# Mutating a nanobody against proteasome assembly chaperone 3

The target was proteasome assembly chaperone 3: MESSVQHFPVTHKECSVVIKGNKTDMVISGYDDHFLVIATQIGSMGTILHARFSMMYSAFVARKDESLSIHPTFNVSVIFGKRDEPMLVACARQLIEHISTSGSSKPLVLSLGLQDHSSETLRGVVSAVTANRVW

The starting nanobody, numbered sequentially like the target, was: EVQLVESGGRLVRTGGSLRLSCAASGRISSNLTIGWFRQAPGKEREVVAAIFLAHGETWHADFVKGRFTISRDNAKNTVYLQMNSLKPEDTAVYYCAAQRIGRGQDLIKYWGQGTQVTVSS

In silico complex, binder last:
């Protein structure tokens, strides 16, 4: 049986939370072909990242009887902003992994305008986004 | 624990079609990848196709060139391999296997018993 892809309405949540003492305004939106997450403590977009799921074949692993040679991979790139911010990349990777394991293959556009890029702040962002997920 | 049971292997003629099924049961989680492997006599086991259960993204080996399609039944934990335009070199035991990445990137694997596919001239 074949079925057509149905159009889905945009889903949308706005919220504010306090993360490490900083008011964090958030927008979490689901579109037909991606999710958009904005978290700002500074009133601006900050760094914009793109994250997506893919299945990766590894010829090296394929020669061993002990494992599948195919594995999920979560790719992150910086679209706008400084590229040398590994904690922001880690945040995006955690979120796309959560999106993917929750049942969606849609990519994520993530905008982070934060006061600091400490692990505490980014864990707080991940936690707050997850609590208000639209996926 | 995940249990995998393959079915559908049989004798078919060159050019024919066949659908294999892999029924998964037990502790099925969203991060499970299920794949089809095959092993012909005297050859190493090779991956044919795979699907990520959480959202159904797929991968297929180049040597099946769109002749084989992996799919799943969203309502059941069953994964299929549709095999079209079969050739004698597709003759093999076909295995269903499942894998998840555990903590620390350790791979946890489960294998089925295999189903024989034979393609005659």
């Amino acid at each position: 049986m074949e079925s057509s892809v149905q159009h889905f309405p945009v889903t949308h949540k706005e919220c504010s939370v306090v993360i490490k003492g900083n008011k964090t305004d958030m927008v979490i939106s689901g579109y037909d072909d991606h999710f958009l997450v904005i978290a700002t403590q500074i009133g601006s977009m900050g760094t914009i990242l793109h994250a997506r799921f893919s299945m990766m074949y590894s010829a090296f692993v394929a020669r061993k009887d002990e494992s599948l040679s195919i594995h999920p991979t979560f790719n992150v790139s910086v679209i706008f902003g400084k590229r040398d911010e590994p904690m922001l990349v880690a945040c995006a990777r955690q979120l796309i992994e959560h999106i993917s394991t929750s049942g969606s293959s849609k990519p994520l556009v993530l905008s982070l305008g934060l006061q600091d890029h400490s692990s505490e702040t980014l864990r707080g962002v991940v936690s707050a986004v997850t609590a208000n997920r639209v996926w | 624990e995940v249990q995998l049971v393959e079915s559908g292997g049989r004798l078919v003629r060159t050019g024919g079609s066949l659908r294999l099924s892999c029924a998964a049961s037990g502790r099925i989680s969203s991060n499970l990848t299920i794949g089809w492997f095959r092993q012909a006599p005297g050859k190493e086991r090779e991956v044919v196709a795979a699907i990520f259960l959480a959202h159904g993204e797929t991968w297929h080996a180049d040597f099946v060139k769109g002749r084989f399609t992996i799919s799943r039944d969203n309502a059941k934990n069953t994964v299929y391999l549709q095999m079209n335009s079969l050739k004698p070199e597709d003759t093999a035991v076909y295995y269903c296997a499942a894998q998840r990445i555990g903590r620390g990137q350790d791979l946890i694997k489960y294998w089925g018993q295999g189903t024989q596919v034979t393609v005659s001239s």

All structures and outcomes described here were computed, and none was measured.

1. The T33Q, F52H, Q99Y variant was predicted to leave the nanobody far less able to bind. In the starting design, F52 lay against target F53 and P72, Q99 hydrogen-bonded to the backbone of target I70, and T33 only grazed the surface. The variant could not be placed reliably, so no single mutation could be blamed.

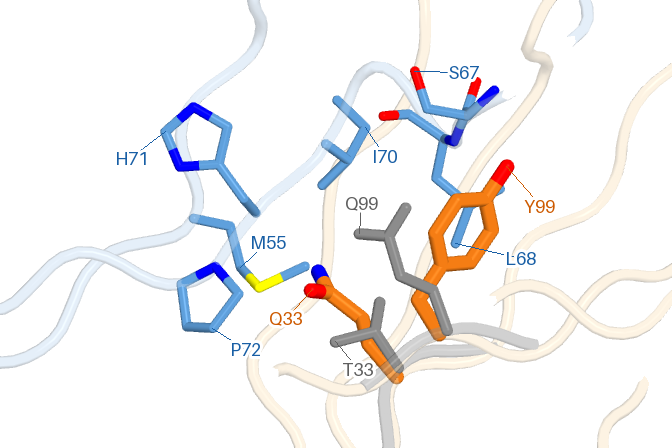
Q99Y and T33Q overlaid on the starting pose near target M55, I70 and P72, with old side chains gray, new ones orange and target residues blue. The close-ups each come from a single predicted structure, whose polar contacts are dashed; only those that persist from model to model count as bonds in the text.

2. By prediction, A54Y with H55F was a large loss for binding. A54 had touched target T101, while H55 had nestled against target F53 and the G103–S105 loop and hydrogen-bonded to target S100. No dependable pose emerged, but two bulky aromatic rings may have crowded this largely polar patch.

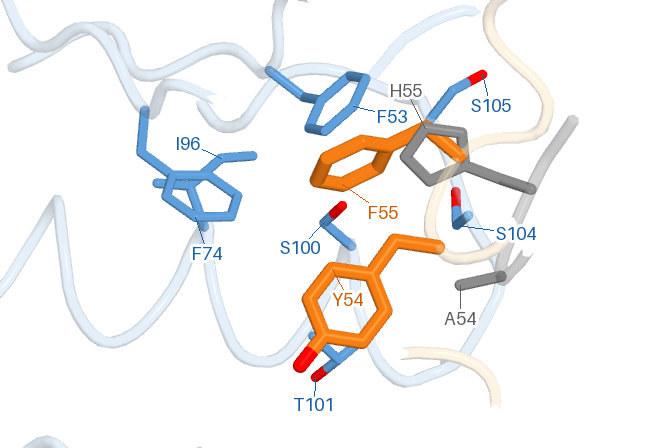
H55F and A54Y overlaid on the starting pose near target F53, S100, T101 and S104.

3. For the S30R, A54G variant, predicted binding improved, and it became the incumbent. R30 kept serine's hydrogen bond to the backbone of target T101 and added packing against that residue, which G54 now only skimmed. F52 shifted from target P72 toward S100, while H55 and Q99 lost their hydrogen bonds. Longer reach at 30 or a more flexible turn at 54 may have outweighed those losses.

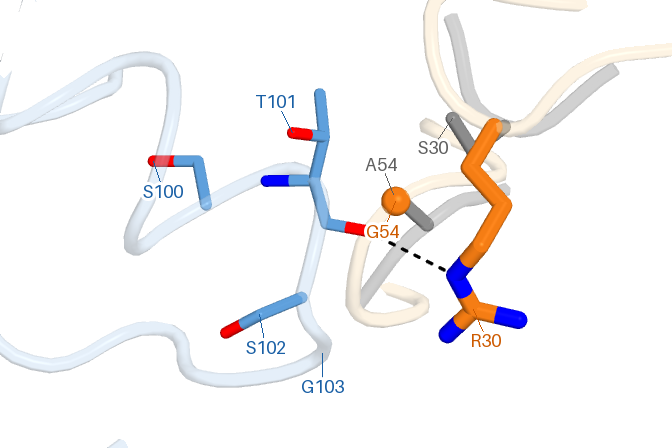
A54G and S30R beside target S100, T101, S102 and G103.

4. The mutations F52N, T58S and K109N were made, and the computed outcome was a steep decline. F52 had rested against target F53 and S100, and K109 against target L68, whereas T58 was marginal. The variant's placement was uncertain, but short, polar asparagines plausibly replaced neither the ring nor lysine's long hydrocarbon stem.

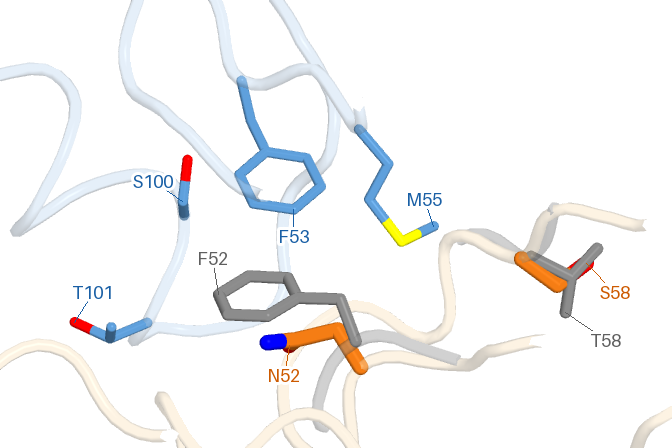
F52N and T58S overlaid on the incumbent's pose near target F53, M55 and S100.

5. The R30K, H55N variant was expected to bind better, and both mutations were carried forward. K30 still touched target T101, without the hydrogen bond. N55 covered less of the target than histidine had, but hydrogen-bonded to the backbone of target S104, a natural pairing for an amide. The pose also shifted, bringing T33 and F37 against target I70, so the gain may have arisen partly elsewhere.

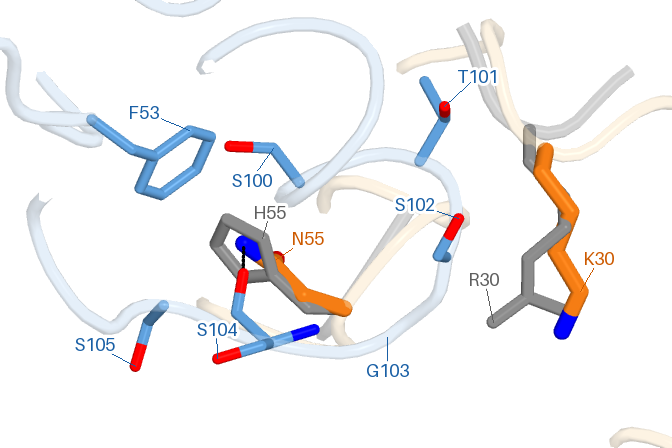
H55N and R30K beside target F53, T101, G103 and S104.

6. As modelled, F52I with E57R was a heavy loss for binding. F52 had sat among target F53, M55, P72, S100 and T101, and E57 had touched target F53 and hydrogen-bonded to S105. No trustworthy pose resulted; losing the flat ring or reversing the charge could each have been responsible.

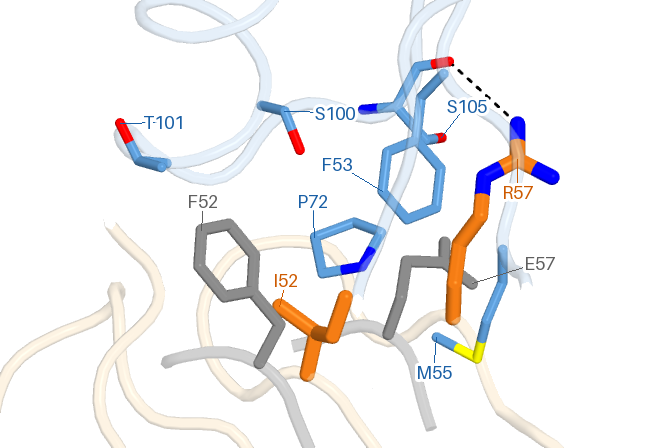
F52I and E57R beside target F53, M55, P72 and S105.

7. For the Q99L, I101L variant, predicted binding deteriorated sharply. Q99 had hydrogen-bonded to target S69 and the backbone of I70 and H71, which a leucine side chain cannot do. I101 had lain against target P72 and F74. The lost bonds were a plausible cause, though no reliable pose was available to check this.

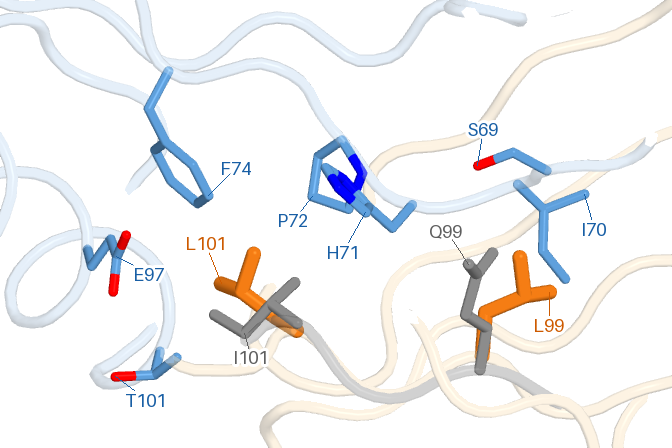
I101L and Q99L overlaid on the incumbent's pose near target S69, I70, H71, P72 and F74.

8. The binder received F52V and D106T, and the computed result was a large decline. D106 had contacted target H71. The variant found no convincing placement, perhaps because valine was too small to span the hollow that F52 had filled.

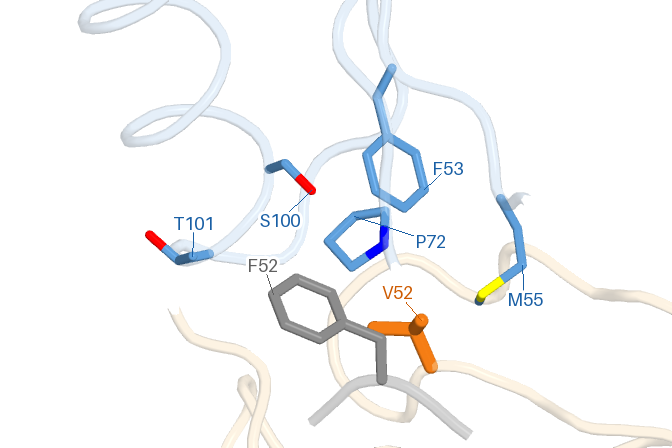
F52V among target F53, M55, P72, S100 and T101.

9. The F52Y, I101F, D106A variant was predicted to be much less able to bind. Y52 retained target F53, M55 and P72 but lost S100 and T101. F101 exchanged target F74 for I70 and H71, and A106 made no lasting contact. Keeping an aromatic ring at 52 was therefore insufficient in this combination.

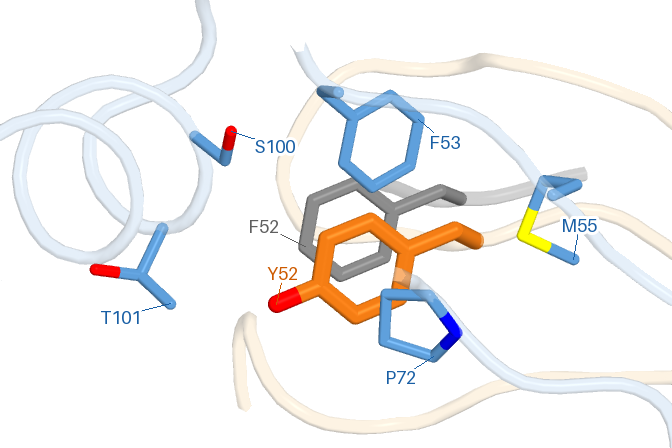
F52Y among target F53, M55, P72, S100 and T101.

10. In the prediction, G54H with D106Q was a major loss for binding. G54 had formed a backbone-to-backbone hydrogen bond with target G103, and D106 had touched target H71. The new pose was unresolved, but a histidine ring may have obstructed the close approach of the two backbones.

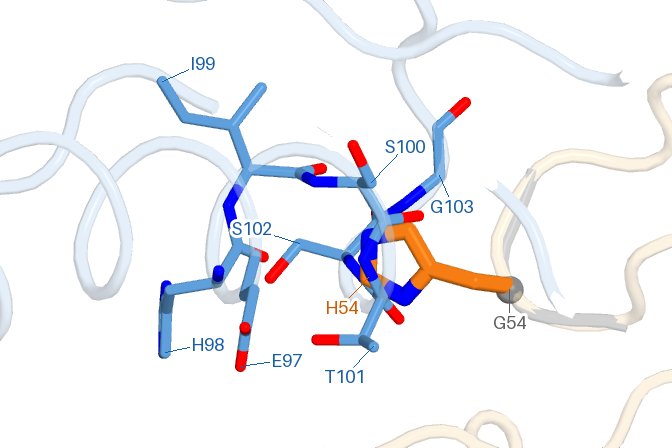
G54H overlaid on the incumbent's pose near target S100, T101 and G103.

11. For the I34L, E57A, R103F variant, modelled binding deteriorated. A57 still touched target F53 but gave up glutamate's hydrogen bond to target S105, a possible cause. Binder positions 34 and 103 were peripheral before and after. The pose also moved, taking T33 and F37 off target I70.

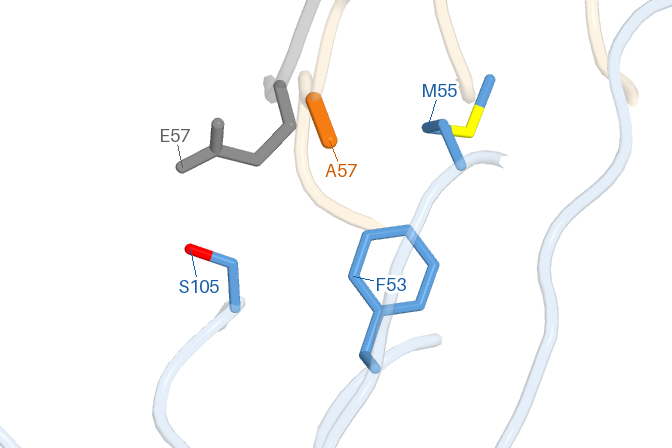
E57A beside target F53, M55 and S105.

12. F52L and E57D were introduced, and the predicted outcome for binding was a severe decline, with no dependable pose. Leucine preserved hydrophobicity and aspartate preserved charge, suggesting that shape against target F53 and M55, or reach toward target S105, also mattered.

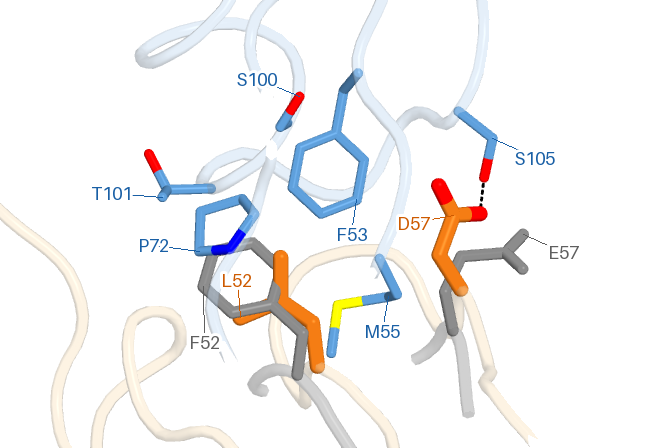
F52L and E57D beside target F53, M55, P72 and S105.

13. The A50Y, E57I variant was expected to bind less well. Y50 kept alanine's contact with target I70, reached M55 and hydrogen-bonded to the backbone of target M56. I57 also gained target M55 but lost the hydrogen bond to S105. The added contacts did not explain the decline, though the lost bond may have contributed.

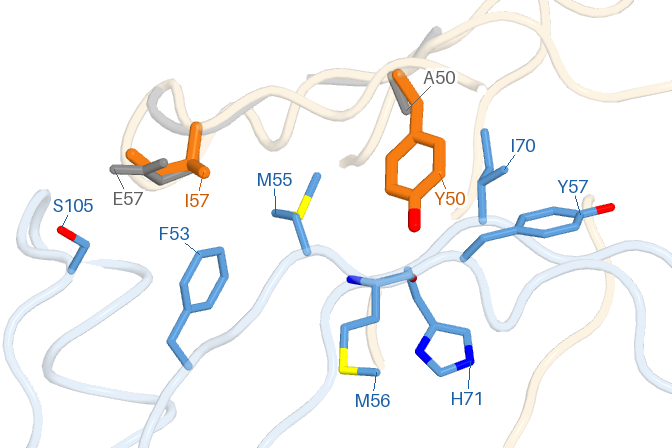
A50Y and E57I beside target F53, M55, M56, I70 and S105.

14. As computed, G54T with R103Q was a large loss for binding. Binder R103 had only brushed target Q94, whereas G54 had bonded to the backbone of target G103. The variant could not be positioned with confidence, but branched threonine may have been too bulky at 54, like tyrosine and histidine before it.

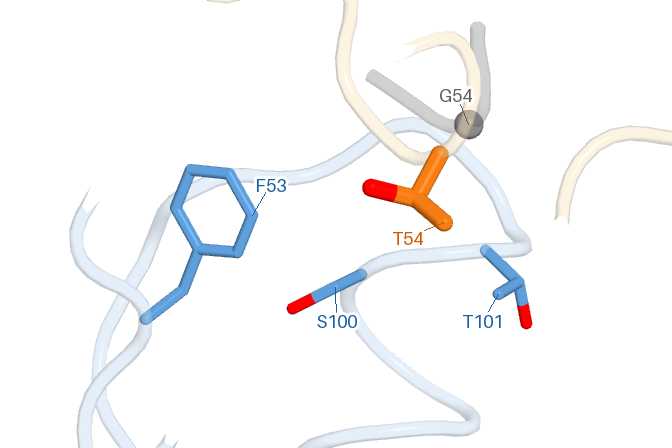
G54T overlaid on the incumbent's pose near target F53, S100 and T101.

15. For the N55H, A97K, I101V variant, predicted binding improved, and all three mutations were kept. H55 regained target S100 and S105 while giving up the hydrogen bond to S104. V101 retained target P72 and F74 and added F53 and T73, and K97 only grazed target E66. The pose shifted, with V47 and W59 replacing T33, F37 and A50 against target I70. The smaller valine may have allowed a closer fit, but its effect was not isolated.

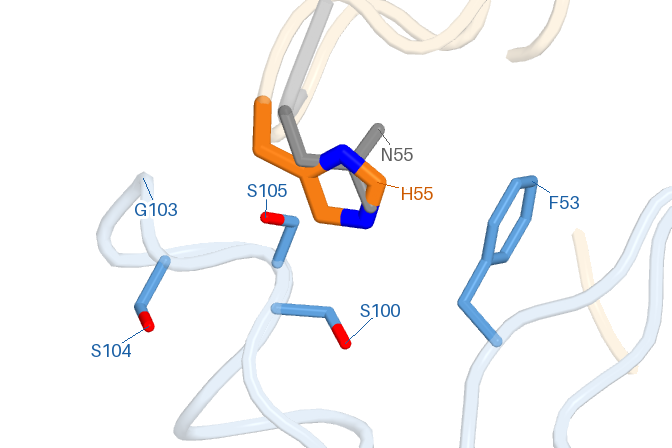
N55H beside target F53, S100, G103, S104 and S105.

Variant 15 was the best overall. It differed from the start by S30K, A54G, A97K and I101V, and was predicted to bind far better, with a confidently modelled interface.

Its sequence was: EVQLVESGGRLVRTGGSLRLSCAASGRISKNLTIGWFRQAPGKEREVVAAIFLGHGETWHADFVKGRFTISRDNAKNTVYLQMNSLKPEDTAVYYCKAQRVGRGQDLIKYWGQGTQVTVSS

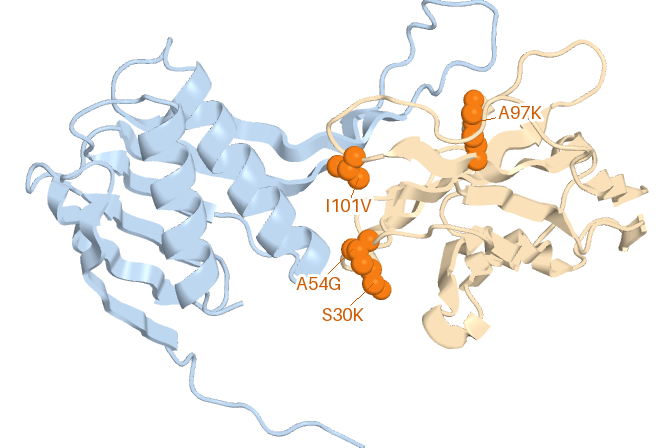
The final complex, with the target pale blue, the binder pale orange and side chains that differ from the start as orange spheres.

Against this target, the predictions favored a binder with phenylalanine at 52 against target F53 and S100, glycine at 54, and histidine or asparagine at 55 along the target's G103–S105 loop. They also favored glutamate at 57, glutamine at 99, a compact branched residue at 101 against target P72–F74, and a long basic residue at 30 beside target T101. Binder V47 and W59 supplied hydrophobic cover for target Y57 and I70.

The predictions disfavored variants that replaced F52, E57 or Q99, or put anything larger than alanine at 54. Because every variant combined mutations, each of these preferences remained an inference.